Scientist: The target is the galactose operon repressor from Gracilibacillus boraciitolerans, and the binder is a 94-residue minibinder.

Target sequence: MKKLLSRESPDNIGFIAANDPLAIGALKALNEAKIAVPEQVSLIGINDISISKYVYPSLTSIRIEKELMGKTAVNLMMERLRDDRQICKKVFLETSIVKRETT

Starting binder: DRRYYVLNRNGNVVASSDSDTVDDDDNNVVEDEAEVEVDGYTASVRWRARVRIVRDRRGRRRLRFTFRAHVVVRKGGRVLPPDVEFLVFTNTIE

This is the structural model for those sequences.
């Protein structure tokens, strides 16, 4: 984060971090540099962890339904083992953006 | 007109909108995983997110996220044989 800020103008930049903890660390660095979020730099995390709504500014993130995915996988496994299901199933799930204050 | 940078879980830039790498971009993928406990089973959920810059019909730049997830189910450390692939789509971000 610091290296990129020292080499680039901070205006009109967006970051997409692989996960919310990384995004929160980046947010801390931006706040320490007194860079306005979202006005100068916008920031998006992934996985929507519970503390992301409590940071300042609160973190926009993409919610991954990992508990539903796990439950669905277990249910499909049990169905296949219990019933004589011969065809594989593929599951299509929507995800959502939890828009907060970093965008 | 906004520049975008994609950071992997190590904090390294793996793609940016300033270069054609976002458009060329088998390397434009970020990954993570988590474990979830379900009904006495352990489900290991691994996902990959691909981020692309797309243009709508009006020429406006949008971010498209595409997720693919695989789940491995275990009981007591023993991997059980489900083969479920999840395809997950996100709308573009403004």

Colleague: Every structure here is computed, and every effect on binding comes from a calculation on the interface rather than an experiment.

Scientist: The first round takes the binder from R to V at position 2. What does the arginine touch?

Colleague: It sits in the opening loop, lying against the target's N12, I13 and G14 and hydrogen bonding to N12 and S42. The replacement is predicted to be damaging. Valine touches only N12, probably because it lacks arginine's reach and polar tip. New contacts from binder L87 and T90 do not compensate.

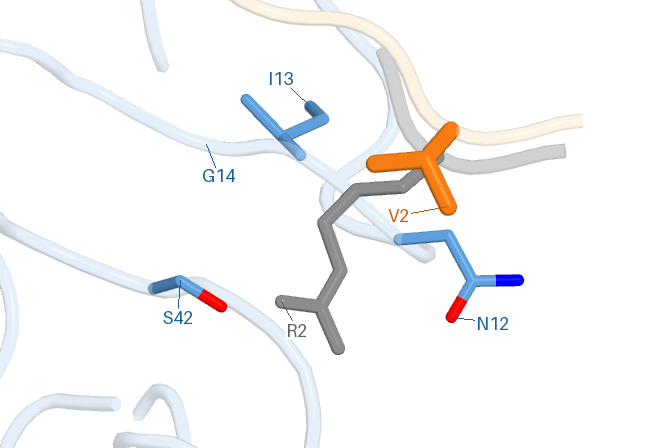
R to V at position 2 beside target N12, I13, G14 and S42, with the old side chain gray, the new one orange and target residues blue. Throughout, dashed lines are the polar contacts of just the one model drawn; the text goes by what most predictions agree on, which may be fewer bonds.

Scientist: What about R to N at position 2, replacing those same arginine contacts?

Colleague: That underperforms in silico, and the starting design remains the incumbent. The prediction gives no reliable pose, so the new contacts are unknown. Asparagine may be too short, but that is conjecture.

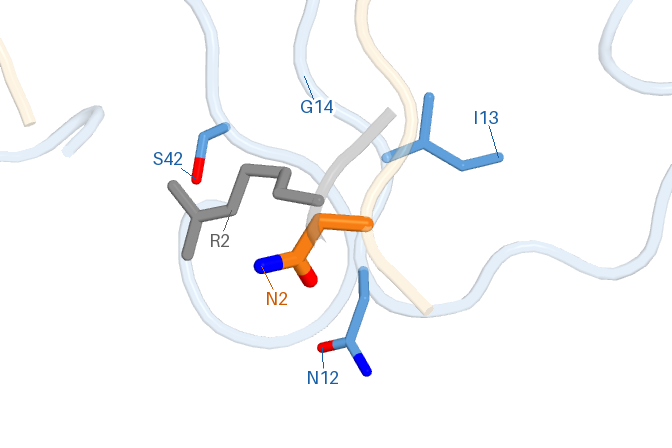
R to N at position 2, with target N12, I13, G14 and S42.

Scientist: Next is L to I at position 87, in the binder's last strand.

Colleague: L87 pairs with the target's V91 and L93 through backbone hydrogen bonds. The replacement is predicted to be tolerated, without a gain, so leucine stays. Isoleucine only grazes those residues, and binder Y5 loses contact with target L4. The contacts do not explain why this costs so little, though isoleucine generally suits strands.

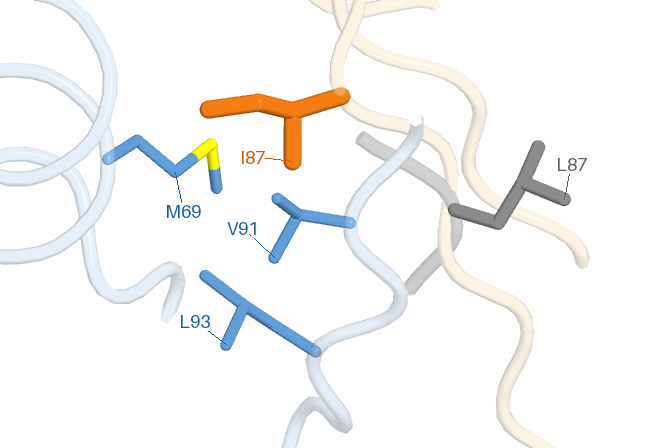
L to I at position 87, with target M69, V91 and L93 and the old binder laid onto the new pose.

Scientist: And F to K at position 89, along the same strand?

Colleague: The phenylalanine rests against the target's F92. Swapping it is predicted to be harmless, though it is not adopted. Lysine merely brushes target L93, E94 and T95, while binder L87 picks up F92. The aromatic pairing seems dispensable, perhaps because a neighbor can cover for it.

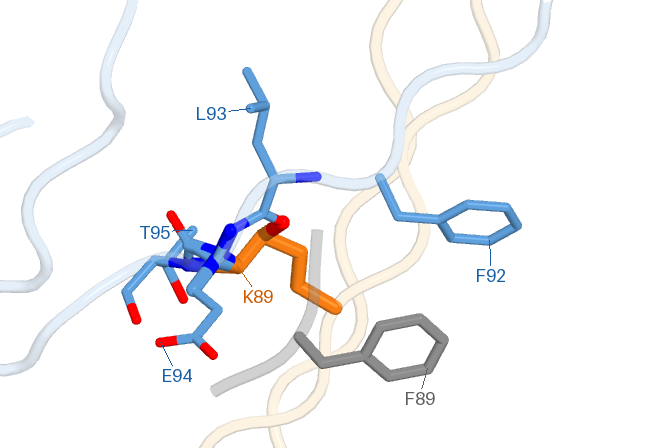
F to K at position 89, with target F92, L93, E94 and T95.

Scientist: What happens with Y to W at position 4?

Colleague: Y4, in the binder's first strand, lies over the target's G14 and I16. Tryptophan outperforms it in silico, giving a new incumbent. It keeps those contacts and adds F15 and I44. Since glycine has no side chain, G14 plausibly leaves room for a broader ring to reach the surrounding hydrophobic residues. Elsewhere, binder R2 settles against target S42, and binder F89 leaves F92.

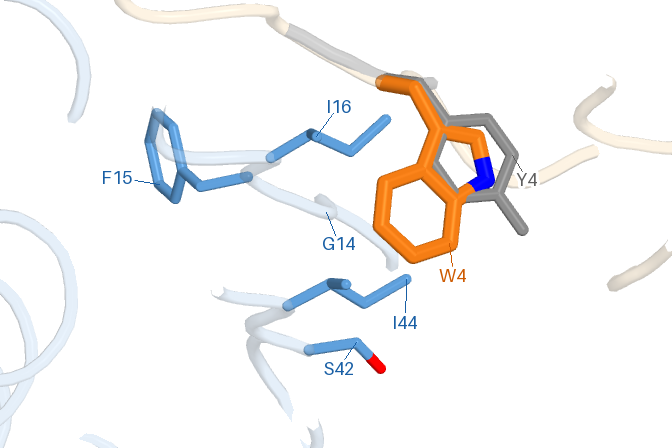
Y to W at position 4, with target G14, F15, I16, S42 and I44.

Scientist: With W4 in place, how does F to E at position 86 fare?

Colleague: F86, in the last strand, nestles among the target's helical M69 and T72 and strand residues V91 and L93. Glutamate is predicted to be harmful. It forms a salt bridge with target K90 and a backbone hydrogen bond with V91, and binder E85 gains a salt bridge to target R80. But the ring's packing is gone, and binder W47, A69 and V84 lose contacts too. Charge pairs apparently cannot repay the loss of a well-filled hydrophobic site.

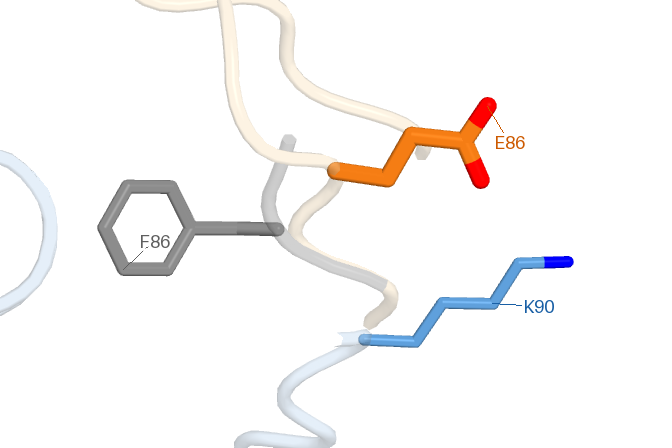
F to E at position 86, with target K90 and the old binder laid onto the new pose.

Scientist: Then comes V to R at position 45.

Colleague: This valine, in the fourth strand, touches K66 and M69 on a target helix. The arginine version underperforms in silico and is dropped. R45 meets G70 instead, while binder A34, V36 and Y41 lose contacts along that helix. A long, charged side chain probably disturbs the close fit between sheet and helix.

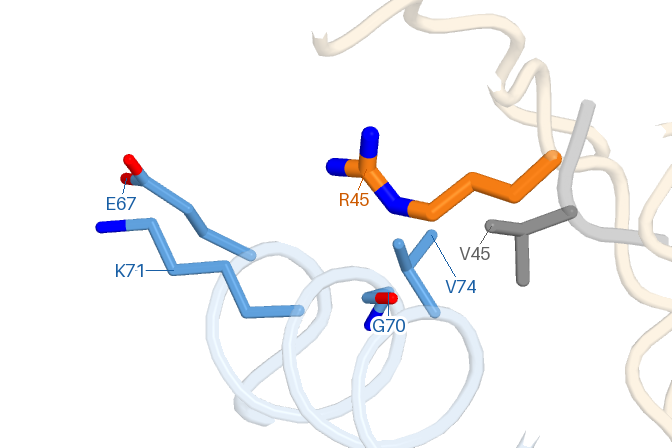
V to R at position 45, with target E67, G70, K71 and V74 and the old binder laid onto the new pose.

Scientist: How about T to I at position 90?

Colleague: T90, in the last strand, leans on the target's T95. The replacement is predicted to be tolerated, leaving the incumbent unchanged. Isoleucine adds target I62 and S96, and binder F89 regains F92. Why the extra contact brings no benefit is unclear.

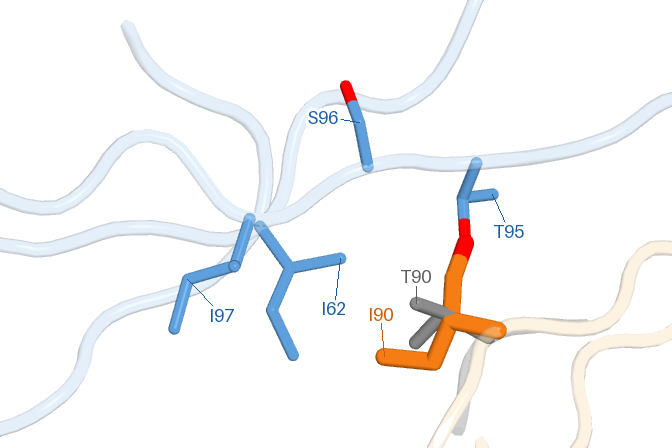
T to I at position 90, with target I62, T95, S96 and I97.

Scientist: Nearby, there is V to F at position 88.

Colleague: Valine contacts the target's M69, L93 and T95. Phenylalanine comes out level with it in silico and is not kept in this round. The ring touches the same residues, so it seems to fit without finding new partners.

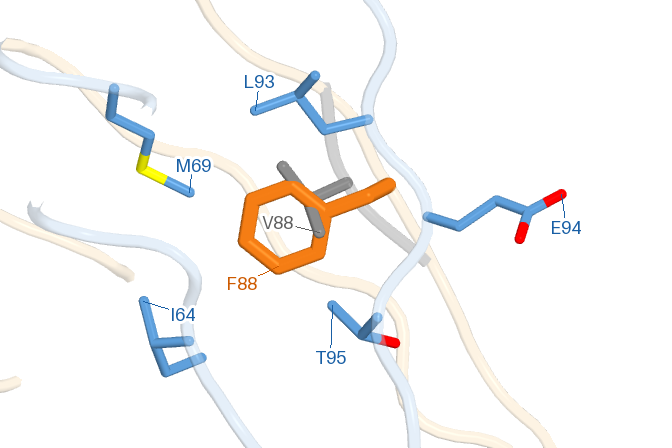
V to F at position 88, with target I64, M69, L93, E94 and T95.

Scientist: What does N to S at position 91 do?

Colleague: The binder's N91, also in the last strand, has no consistent contact with the target. Serine is predicted to be advantageous, and it joins W4 in the incumbent. It makes only glancing contact with target I97, hardly enough to explain the gain. Serine may suit the strand better, since asparagine often favors turns.

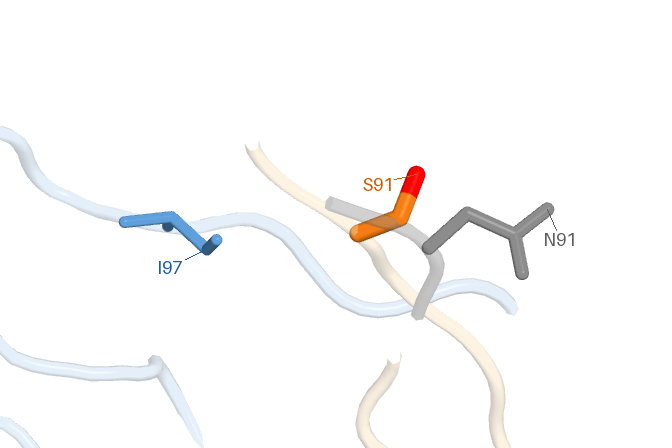
N to S at position 91, with target I97.

Scientist: Back in the opening loop, what of R to E at position 2?

Colleague: In the incumbent, R2 lies along the target's N12, I13, G14 and S42 and hydrogen bonds to S42. Glutamate is predicted to be severely damaging. It retains the S42 bond but packs only against N12. Binder D1 also loses its backbone bond to N12, and binder D39 its salt bridge to target K71. Keeping the hydrogen bond is evidently insufficient. Lost packing may matter, and reversing the charge may add to the cost.

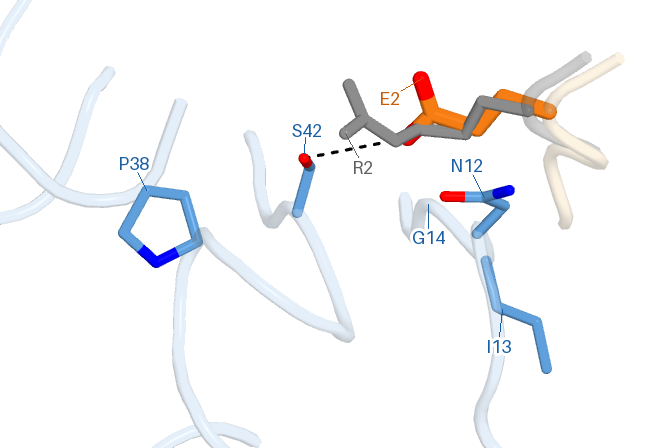
R to E at position 2, with target N12, I13, G14, P38 and S42.

Scientist: And G to S at position 11?

Colleague: G11 is in a binder loop, just skimming the target's L22. The replacement is predicted to be harmful, so glycine stays. Serine lightly touches target M1 and L22, and the salt bridge from binder D39 to target K71 disappears. The local contacts explain little, but the loop may need a backbone shape that glycine adopts most easily.

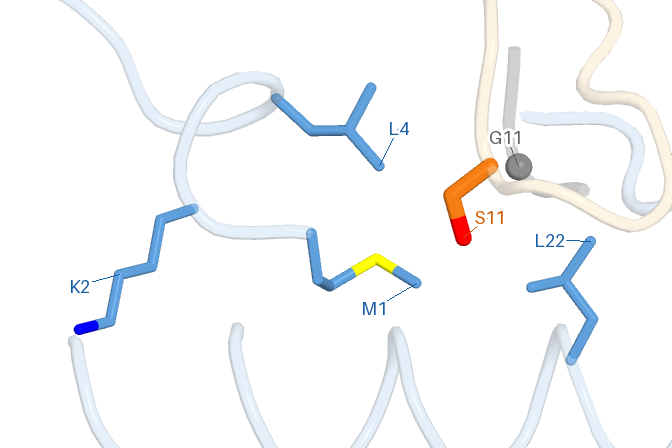
G to S at position 11, with target M1, K2, L4 and L22.

Scientist: Now V to F at position 88 returns, this time with S91 present.

Colleague: In this incumbent, V88 rests only on the target's T95. Phenylalanine outperforms it in silico and is carried forward. The ring reaches I64, M69 and L93 as well, plausibly filling hydrophobic space that valine leaves open here. Binder T90 gains target I62, although binder R2 loses its hydrogen bond to S42 and binder R68 approaches the like-charged target K90. Given the earlier tie, the benefit may depend on S91 or on small differences between predicted poses.

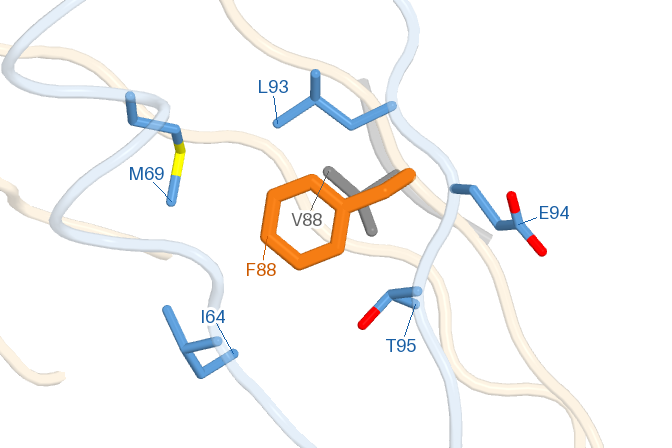
V to F at position 88, with target I64, M69, L93, E94 and T95.

Scientist: What about G to L at position 11, where glycine still hardly meets target L22?

Colleague: Leucine underperforms in silico and is set aside. It does pack against L22, yet that contact is not enough. With both a small polar and a larger hydrophobic replacement doing worse, the likelier explanation is that the loop needs glycine's backbone freedom.

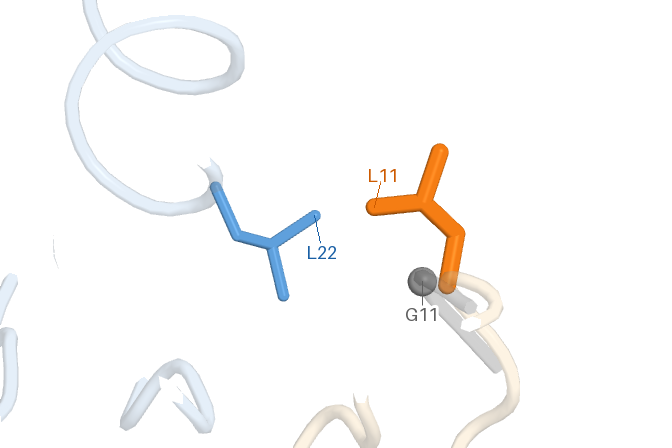
G to L at position 11, with target L22.

Scientist: How does N to D at position 8 compare?

Colleague: N8, in a binder loop, sits at the fringe of the target's A18 and L22. The replacement is predicted to be harmless, and the incumbent stands. Aspartate makes the same faint contacts, suggesting that a similarly shaped residue can carry a charge here at little cost.

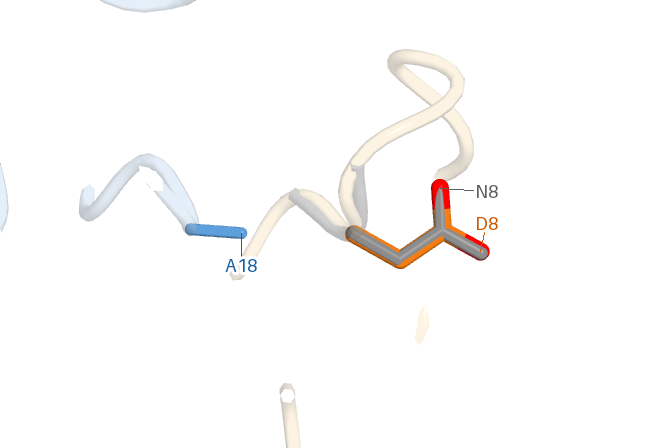
N to D at position 8, with target A18.

Scientist: And R to L at position 2?

Colleague: Arginine now packs along the target's N12, I13, G14 and S42 without hydrogen bonding. Leucine is predicted to be damaging. It touches only N12, and binder D1 loses its backbone bond to that residue. Every replacement tried here is shorter and lacks the positive charge, so reach probably matters, though its effect cannot be separated from that of charge.

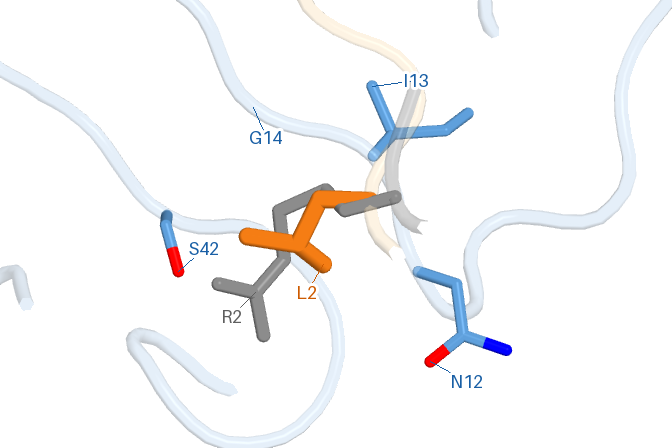
R to L at position 2, with target N12, I13, G14 and S42.

Scientist: Which design comes out best overall?

Colleague: The one with Y to W at position 4, N to S at position 91 and V to F at position 88. It far outperforms the start in silico, with a confidently predicted interface.

Final binder: DRRWYVLNRNGNVVASSDSDTVDDDDNNVVEDEAEVEVDGYTASVRWRARVRIVRDRRGRRRLRFTFRAHVVVRKGGRVLPPDVEFLFFTSTIE

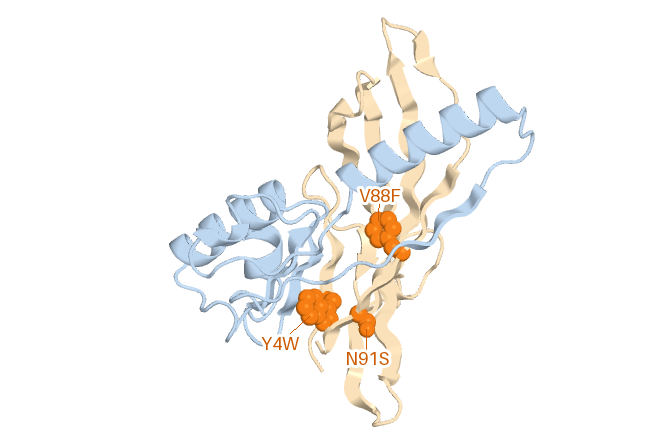
The final complex, with the target pale blue, the binder pale orange and side chains that differ from the start as orange spheres.

Scientist: So what does this target want from a binder?

Colleague: The predictions favor backbone pairing along two target strand segments: binder R3, Y5 and L7 with the stretch from N12 to A18, and binder E85 and L87 with K89 to L93. Between them, hydrophobic side chains cover the target, with binder F65 and F67 near I62, and V38, Y41, V71 and V73 along the helix from M69 to M77.

They favor large aromatic residues in the hydrophobic sites: W4 over target G14, I16 and I44, F86 against M69, V91 and L93, and, less certainly, F88 near I64. They also favor long arginine at binder position 2, compact valine at 45, glycine at 11 and serine over asparagine at 91. Positions 8, 87, 89 and 90 accept the replacements tried. On these predictions, avoid shortening R2 or especially making it acidic, giving G11 a side chain, or putting charge in place of the hydrophobic packing at 45 and 86, even when a salt bridge is on offer.